# Shaping a minibinder for ethanolamine-phosphate cytidylyltransferase

The binder covers a loop-rich surface of ethanolamine-phosphate cytidylyltransferase from Sar, where aromatic side chains lie among charged ones. All structures and binding effects here come from a predictive model, and none has been measured.

Target: MAEVAVERKNVYCDGIFDLCHIGHQNLFRNASKLGTHVFVGVVGDKDANNYKRPPIMTAAEREAQVLGCKHVDKVISEALCFGMTEEFLKEHDIHICAVGQEYFDRFPDPEDDPYYKVPRKMGIAVPLPRFDGLSTSDLIQRVKDRM

Starting binder, 64 residues: MSPLMKELRRLAKENGVSFEEVEDRVFSALKAHDKSLSDVSDEEIIEFAKEVIEELKEEQRAAQ

Initially, the binder's second helix lies against target Y51, F82, P114 and Y115, and the following loop runs along target E102, Y103, R106 and F107. Every edit is to the binder, and each mutant is compared with the parent, the best design so far.

## 1. What happens with L37R/I45Y?

Computed binding goes down sharply, and the model finds no reliable pose. In the parent, loop residue L37 nestles against target E102, Y103, R106 and F107, while I45 in helix 3 only grazes R106. Arginine may clash with that positive charge, though the bulky tyrosine could also contribute.

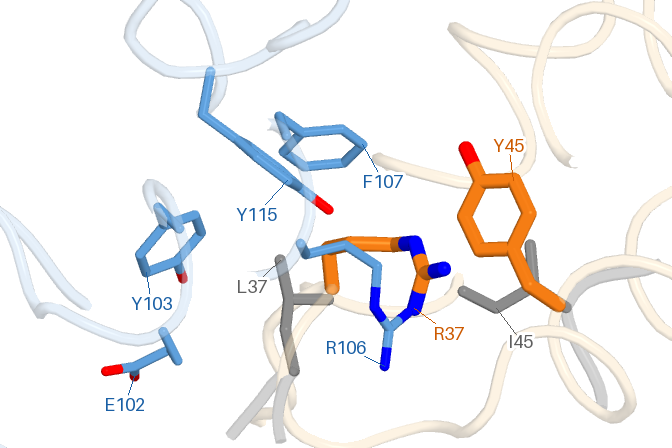
L37R/I45Y overlaid on the parent's pose near target Y103, R106 and F107, with old side chains gray, new ones orange and target residues blue. Only one of the repeated predictions is pictured each time, with dashes for its possible hydrogen bonds; the text counts only contacts that most of the models share.

## 2. How does A32Y/D34Q fare?

This mutant is more likely to bind, by the model, and becomes the parent. In helix 2, A32 touched only target A48; tyrosine also reaches I16, V43, D47 and Y51 and hydrogen-bonds to G44's backbone. Loop position 34 trades a hydrogen bond to target T136 for contact with I16. The ring's broader coverage plausibly helps, but neither edit is isolated.

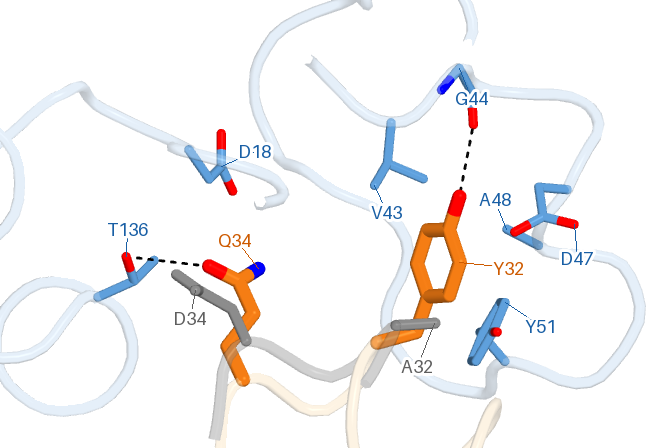
A32Y/D34Q among target V43, G44, A48, Y51 and T136.

## 3. What about K31V/D42A?

The pair is predicted to diminish binding severely, leaving no trustworthy pose. K31 in helix 2 formed a salt bridge with target D14, lay against C81 and Y115, and hydrogen-bonded to Y116. D42 in helix 3 paired with target R106. Valine's short reach, the lost charges or both may be responsible.

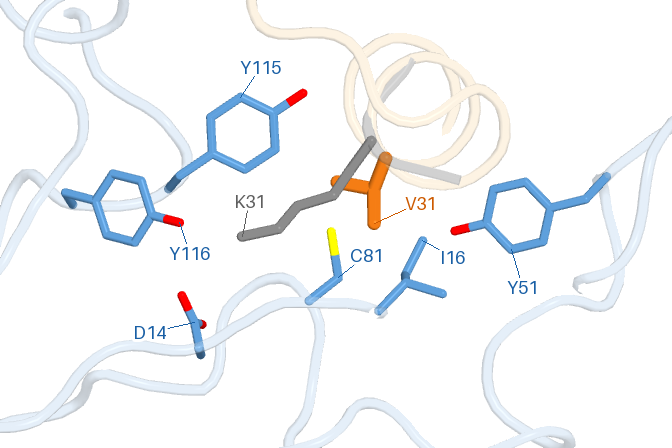
K31V on the parent's pose beside target D14, C81, Y115 and Y116.

## 4. Where does F27S/S36Y lead?

Computed binding drops steeply, and the binder cannot be placed with confidence. F27 in helix 2 rested among target F82, F107, P114 and Y115, a hydrophobic patch that serine can hardly cover. Tyrosine may also crowd the spot where the binder's S36 hydrogen-bonded to target E102.

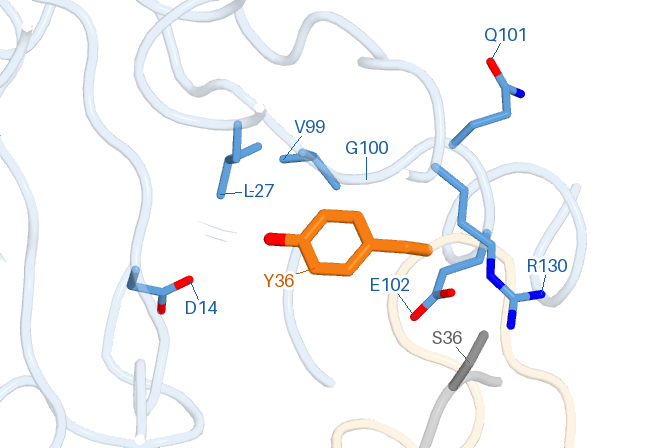
S36Y on the parent's pose near target Q101, E102 and R130.

## 5. What does L30I/L37Y do?

By the model, this mutant is far less likely to bind. Position 30 in helix 2 goes from brushing target Y115 to touching Y51, while Y37 loses leucine's hold on target Y103 and R106. The ring may be too large for that niche, displacing the loop.

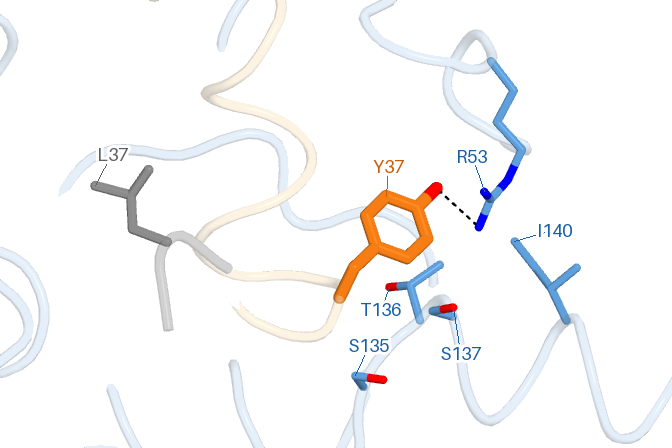
L37Y near target R53, T136 and S137, with the old binder overlaid on the new pose.

## 6. And H33N/V40I?

These edits are predicted to boost binding and are carried forward. At the end of helix 2, H33 hydrogen-bonded through its backbone to target R53; asparagine bonds to the backbones of both K52 and R53. Its compact amide seems suited to that exposed loop. Binder position 40 keeps its backbone bond to target R106, and its share of the gain is unknown.

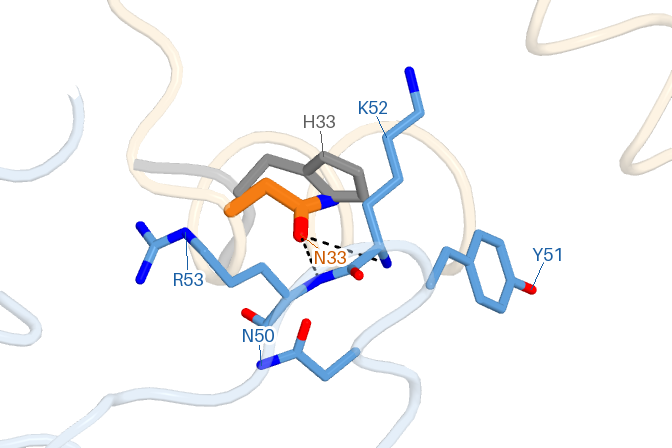
H33N beside target Y51, K52 and R53.

## 7. What comes of K6R/L37I?

Computed binding is about the same, so the parent stays. Position 6 in helix 1 has no lasting target contact either way. I37 keeps leucine's neighbours, target E102, Y103, R106 and F107, suggesting that either aliphatic shape fits.

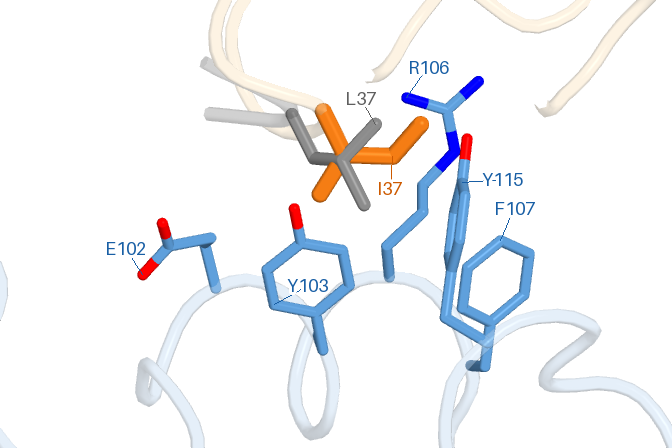
L37I against target E102, Y103, R106 and F107.

## 8. How does the model judge M1R/K31R/K35I?

Computed binding goes up, making this the new parent. Where M1 barely reached target D112, arginine forms a salt bridge. R31 retains lysine's contacts and adds a hydrogen bond to target D14's backbone. Loop position 35, previously without a steady partner, now leans on target Y51. Any of these could contribute.

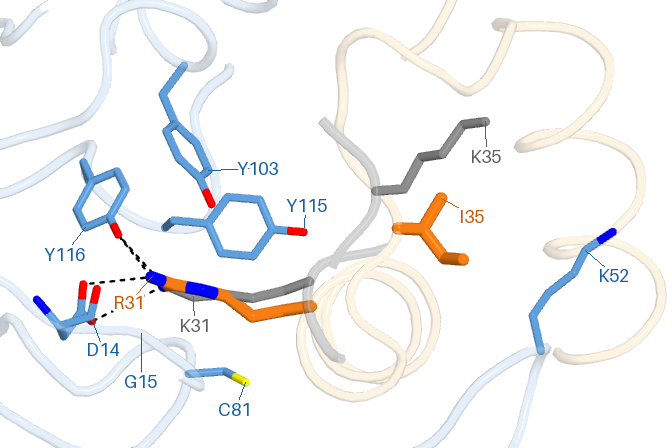
K31R/K35I with target D14, K52, C81, Y115 and Y116.

## 9. What is the effect of D24L/F48A?

Predicted binding hardly changes, and neither edit is kept. Position 24 in helix 2 touches target F82 as either aspartate or leucine. In helix 3, alanine gives up F48's contact with target Y51, which therefore looks dispensable.

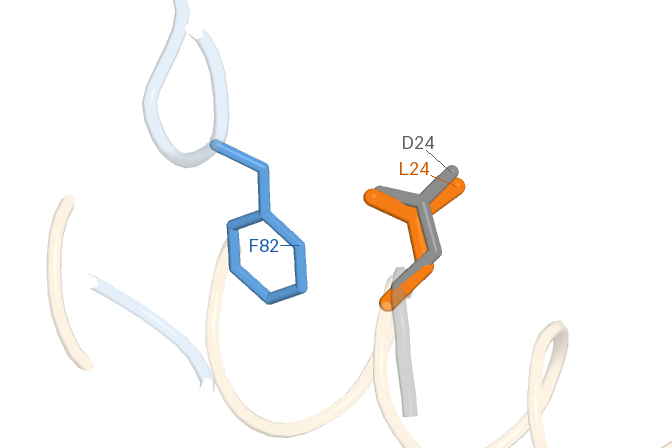
D24L beside target F82.

## 10. What follows from Y32A/S38A?

The mutant is less likely to bind, by the model. Y32 by now hydrogen-bonds to target D45 and rests on A48 and P55; alanine only skims that area. Loop position 38 exchanges its hydrogen bond to target R130 for simple contact. The missing ring is a plausible cause, though both edits could matter.

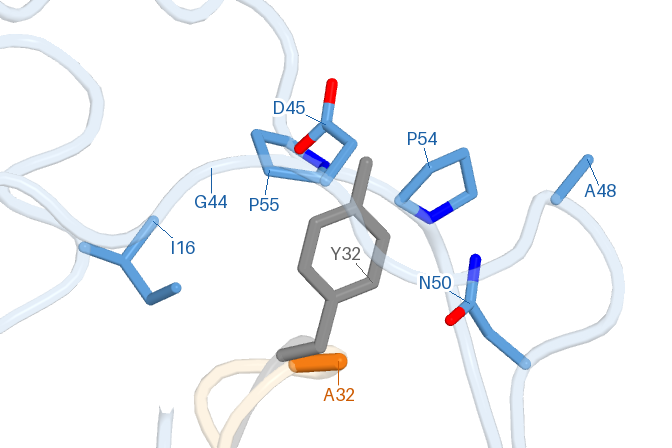
Y32A near target D45, A48 and P55.

## 11. What does D24K/R31M/F48I bring?

Computed binding holds roughly level, and the parent is retained. M31 loses the bonds to target D14 and Y116 but still lies against C81 and Y115. K24 stays on target F82, while I48 leaves Y51. Length may matter more than charge at binder position 31, which would also fit the valine result.

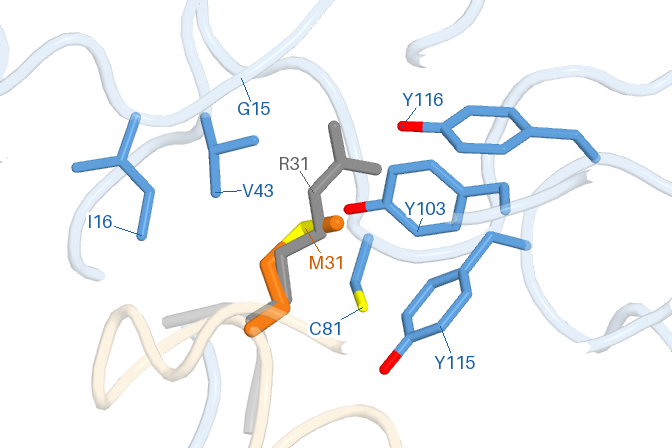
R31M among target C81, Y115 and Y116.

## 12. How about F27I/V52Y?

This combination is predicted to diminish binding greatly. I27 still meets target F82, P114 and Y115 but misses F107. Position 52 in helix 3, formerly without steady contact, now grazes target Y51. These modest changes do not fully explain the drop; the aromatic patch may prefer a flat ring, or Y52 may disturb the binder's fold.

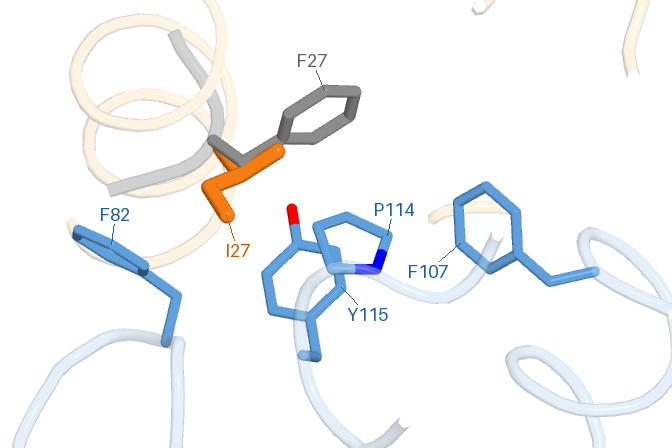
F27I with target F82, F107, P114 and Y115.

## 13. What happens with L37I/S38A?

Computed binding goes up, and the mutant becomes the parent. I37 preserves leucine's contacts and adds target E102, while A38 leaves the hydrogen bond with target R130 to rest on E102 too. Each edit appeared earlier in a mutant that brought no gain, so the benefit may depend on their pairing or on the surrounding sequence.

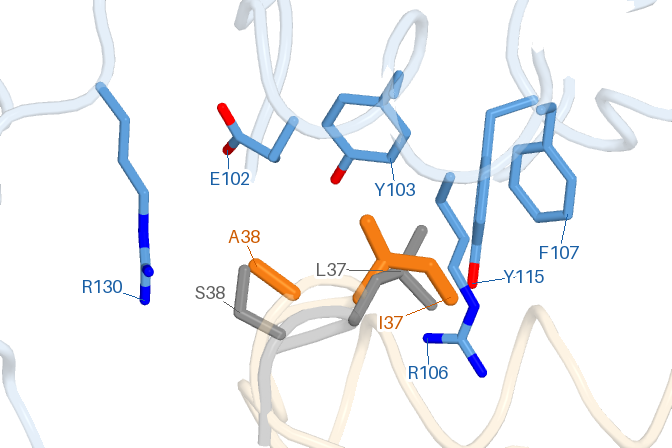
L37I/S38A beside target E102, Y103, R106 and R130.

## 14. How does M5N/I37D/D42S turn out?

It is much less likely to bind, by the model. D37 loses all of isoleucine's steady contacts, and S42 cannot keep the salt bridge to target R106. N5 in helix 1 stays on target D112 and adds a hydrogen bond to its backbone. A carboxylate probably suits the aromatic niche poorly, though the lost bridge may also count.

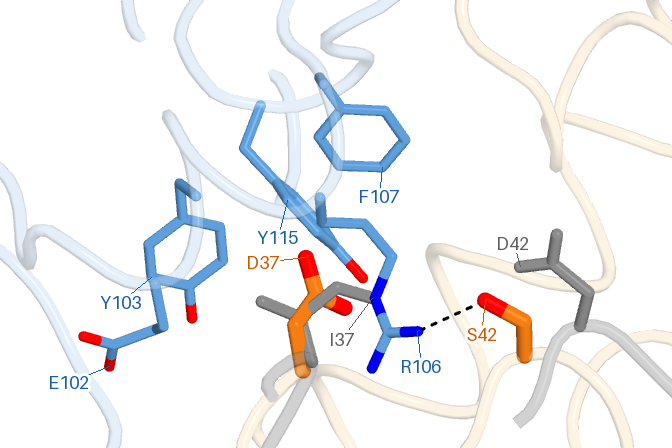
I37D/D42S near target E102, Y103, R106 and F107.

## 15. Where does R1D/Y32N leave the design?

Computed binding goes down. D1 puts a like charge beside target D112, where arginine made a salt bridge. N32 hydrogen-bonds to target D47 but abandons tyrosine's contacts with D45, P54 and P55. Repulsion and reduced coverage are both reasonable explanations.

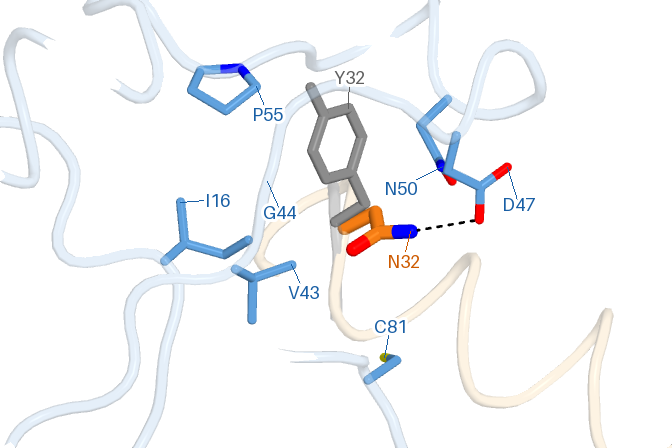
Y32N near target G44, D47 and P55.

## 16. What about D24K/I37L?

The pair is predicted to diminish binding. K24 still touches target F82, but L37 loses target E102, as does its binder neighbour A38. Since D24K was tolerated in another mutant, the loop's fit is the likelier cause, though this remains unproven.

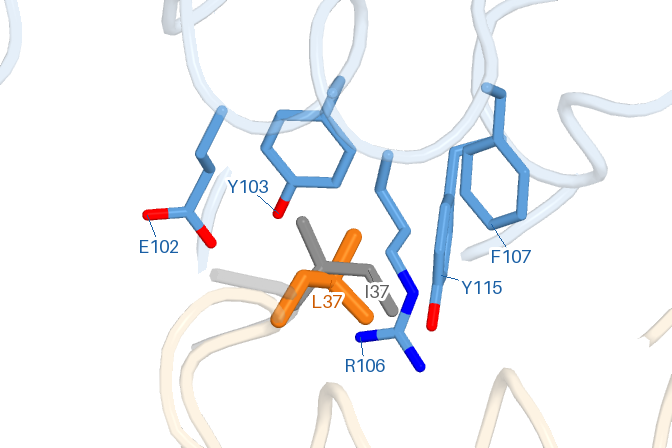
I37L against target E102, Y103, R106 and F107.

## 17. What does R1M/Y32A do?

By the model, this mutant is less likely to bind. Methionine forfeits the salt bridge to target D112, and alanine loses the hydrogen bond to target D45 and only brushes P55. Every mutant that removes Y32 fares worse, which suggests the ring matters, although each carries another edit.

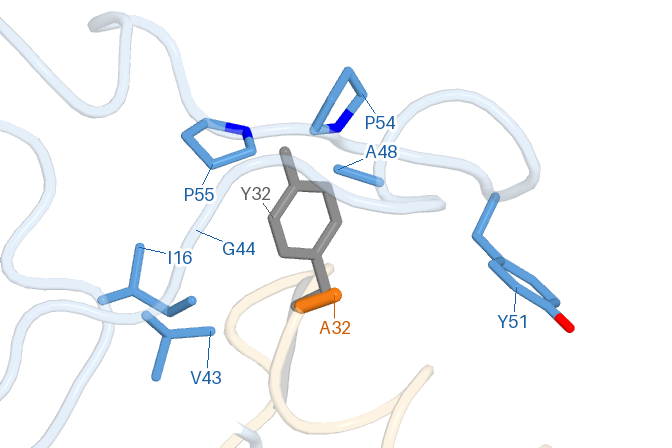
Y32A near target I16, A48, P54 and P55.

## What the target asks of a binder

The best design is mutant 13, combining M1R/K31R/A32Y/H33N/D34Q/K35I/L37I/S38A/V40I. The model is confident of its interface and finds it far more likely to bind than the starting design.

Final binder: RSPLMKELRRLAKENGVSFEEVEDRVFSALRYNQISIADISDEEIIEFAKEVIEELKEEQRAAQ

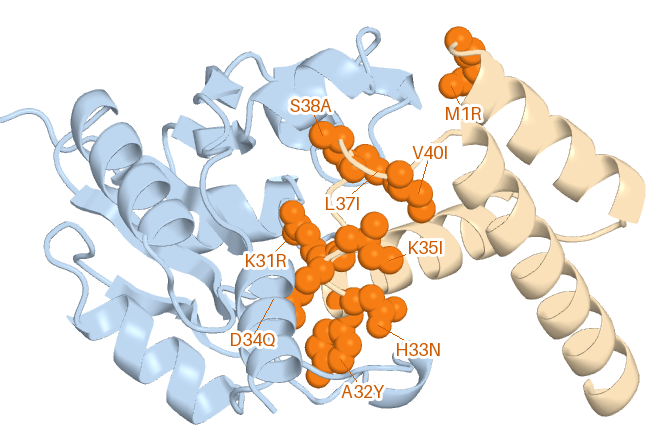
The final complex, with the target pale blue, the binder pale orange and side chains that differ from the start as orange spheres.

Because the edits came in groups, preferences at single positions are inferences. In helix 2, the predictions favor phenylalanine at 27 against target F82, P114 and Y115, and tyrosine at 32 across target D45, P54 and P55. Position 31 appears to need a long side chain along target C81 and Y115: arginine also pairs with D14, but methionine is tolerated. Asparagine suits 33, beside the backbone of target R53.

In the binder's following loop, the predictions favor a branched aliphatic residue at 37 against target Y103, R106 and F107, best as isoleucine with alanine at 38. Glutamine at 34 hydrogen-bonds to target D18. The best design also keeps complementary charges, with binder R1 facing target D112, and binder D39 and D42 facing target R130 and R106. Binder positions 24 and 48 seem more permissive.

The predictions argue against charged or aromatic residues at 37, losing the rings at 27 or 32, a short side chain at 31, removing the acid at 42, and placing an acid next to target D112.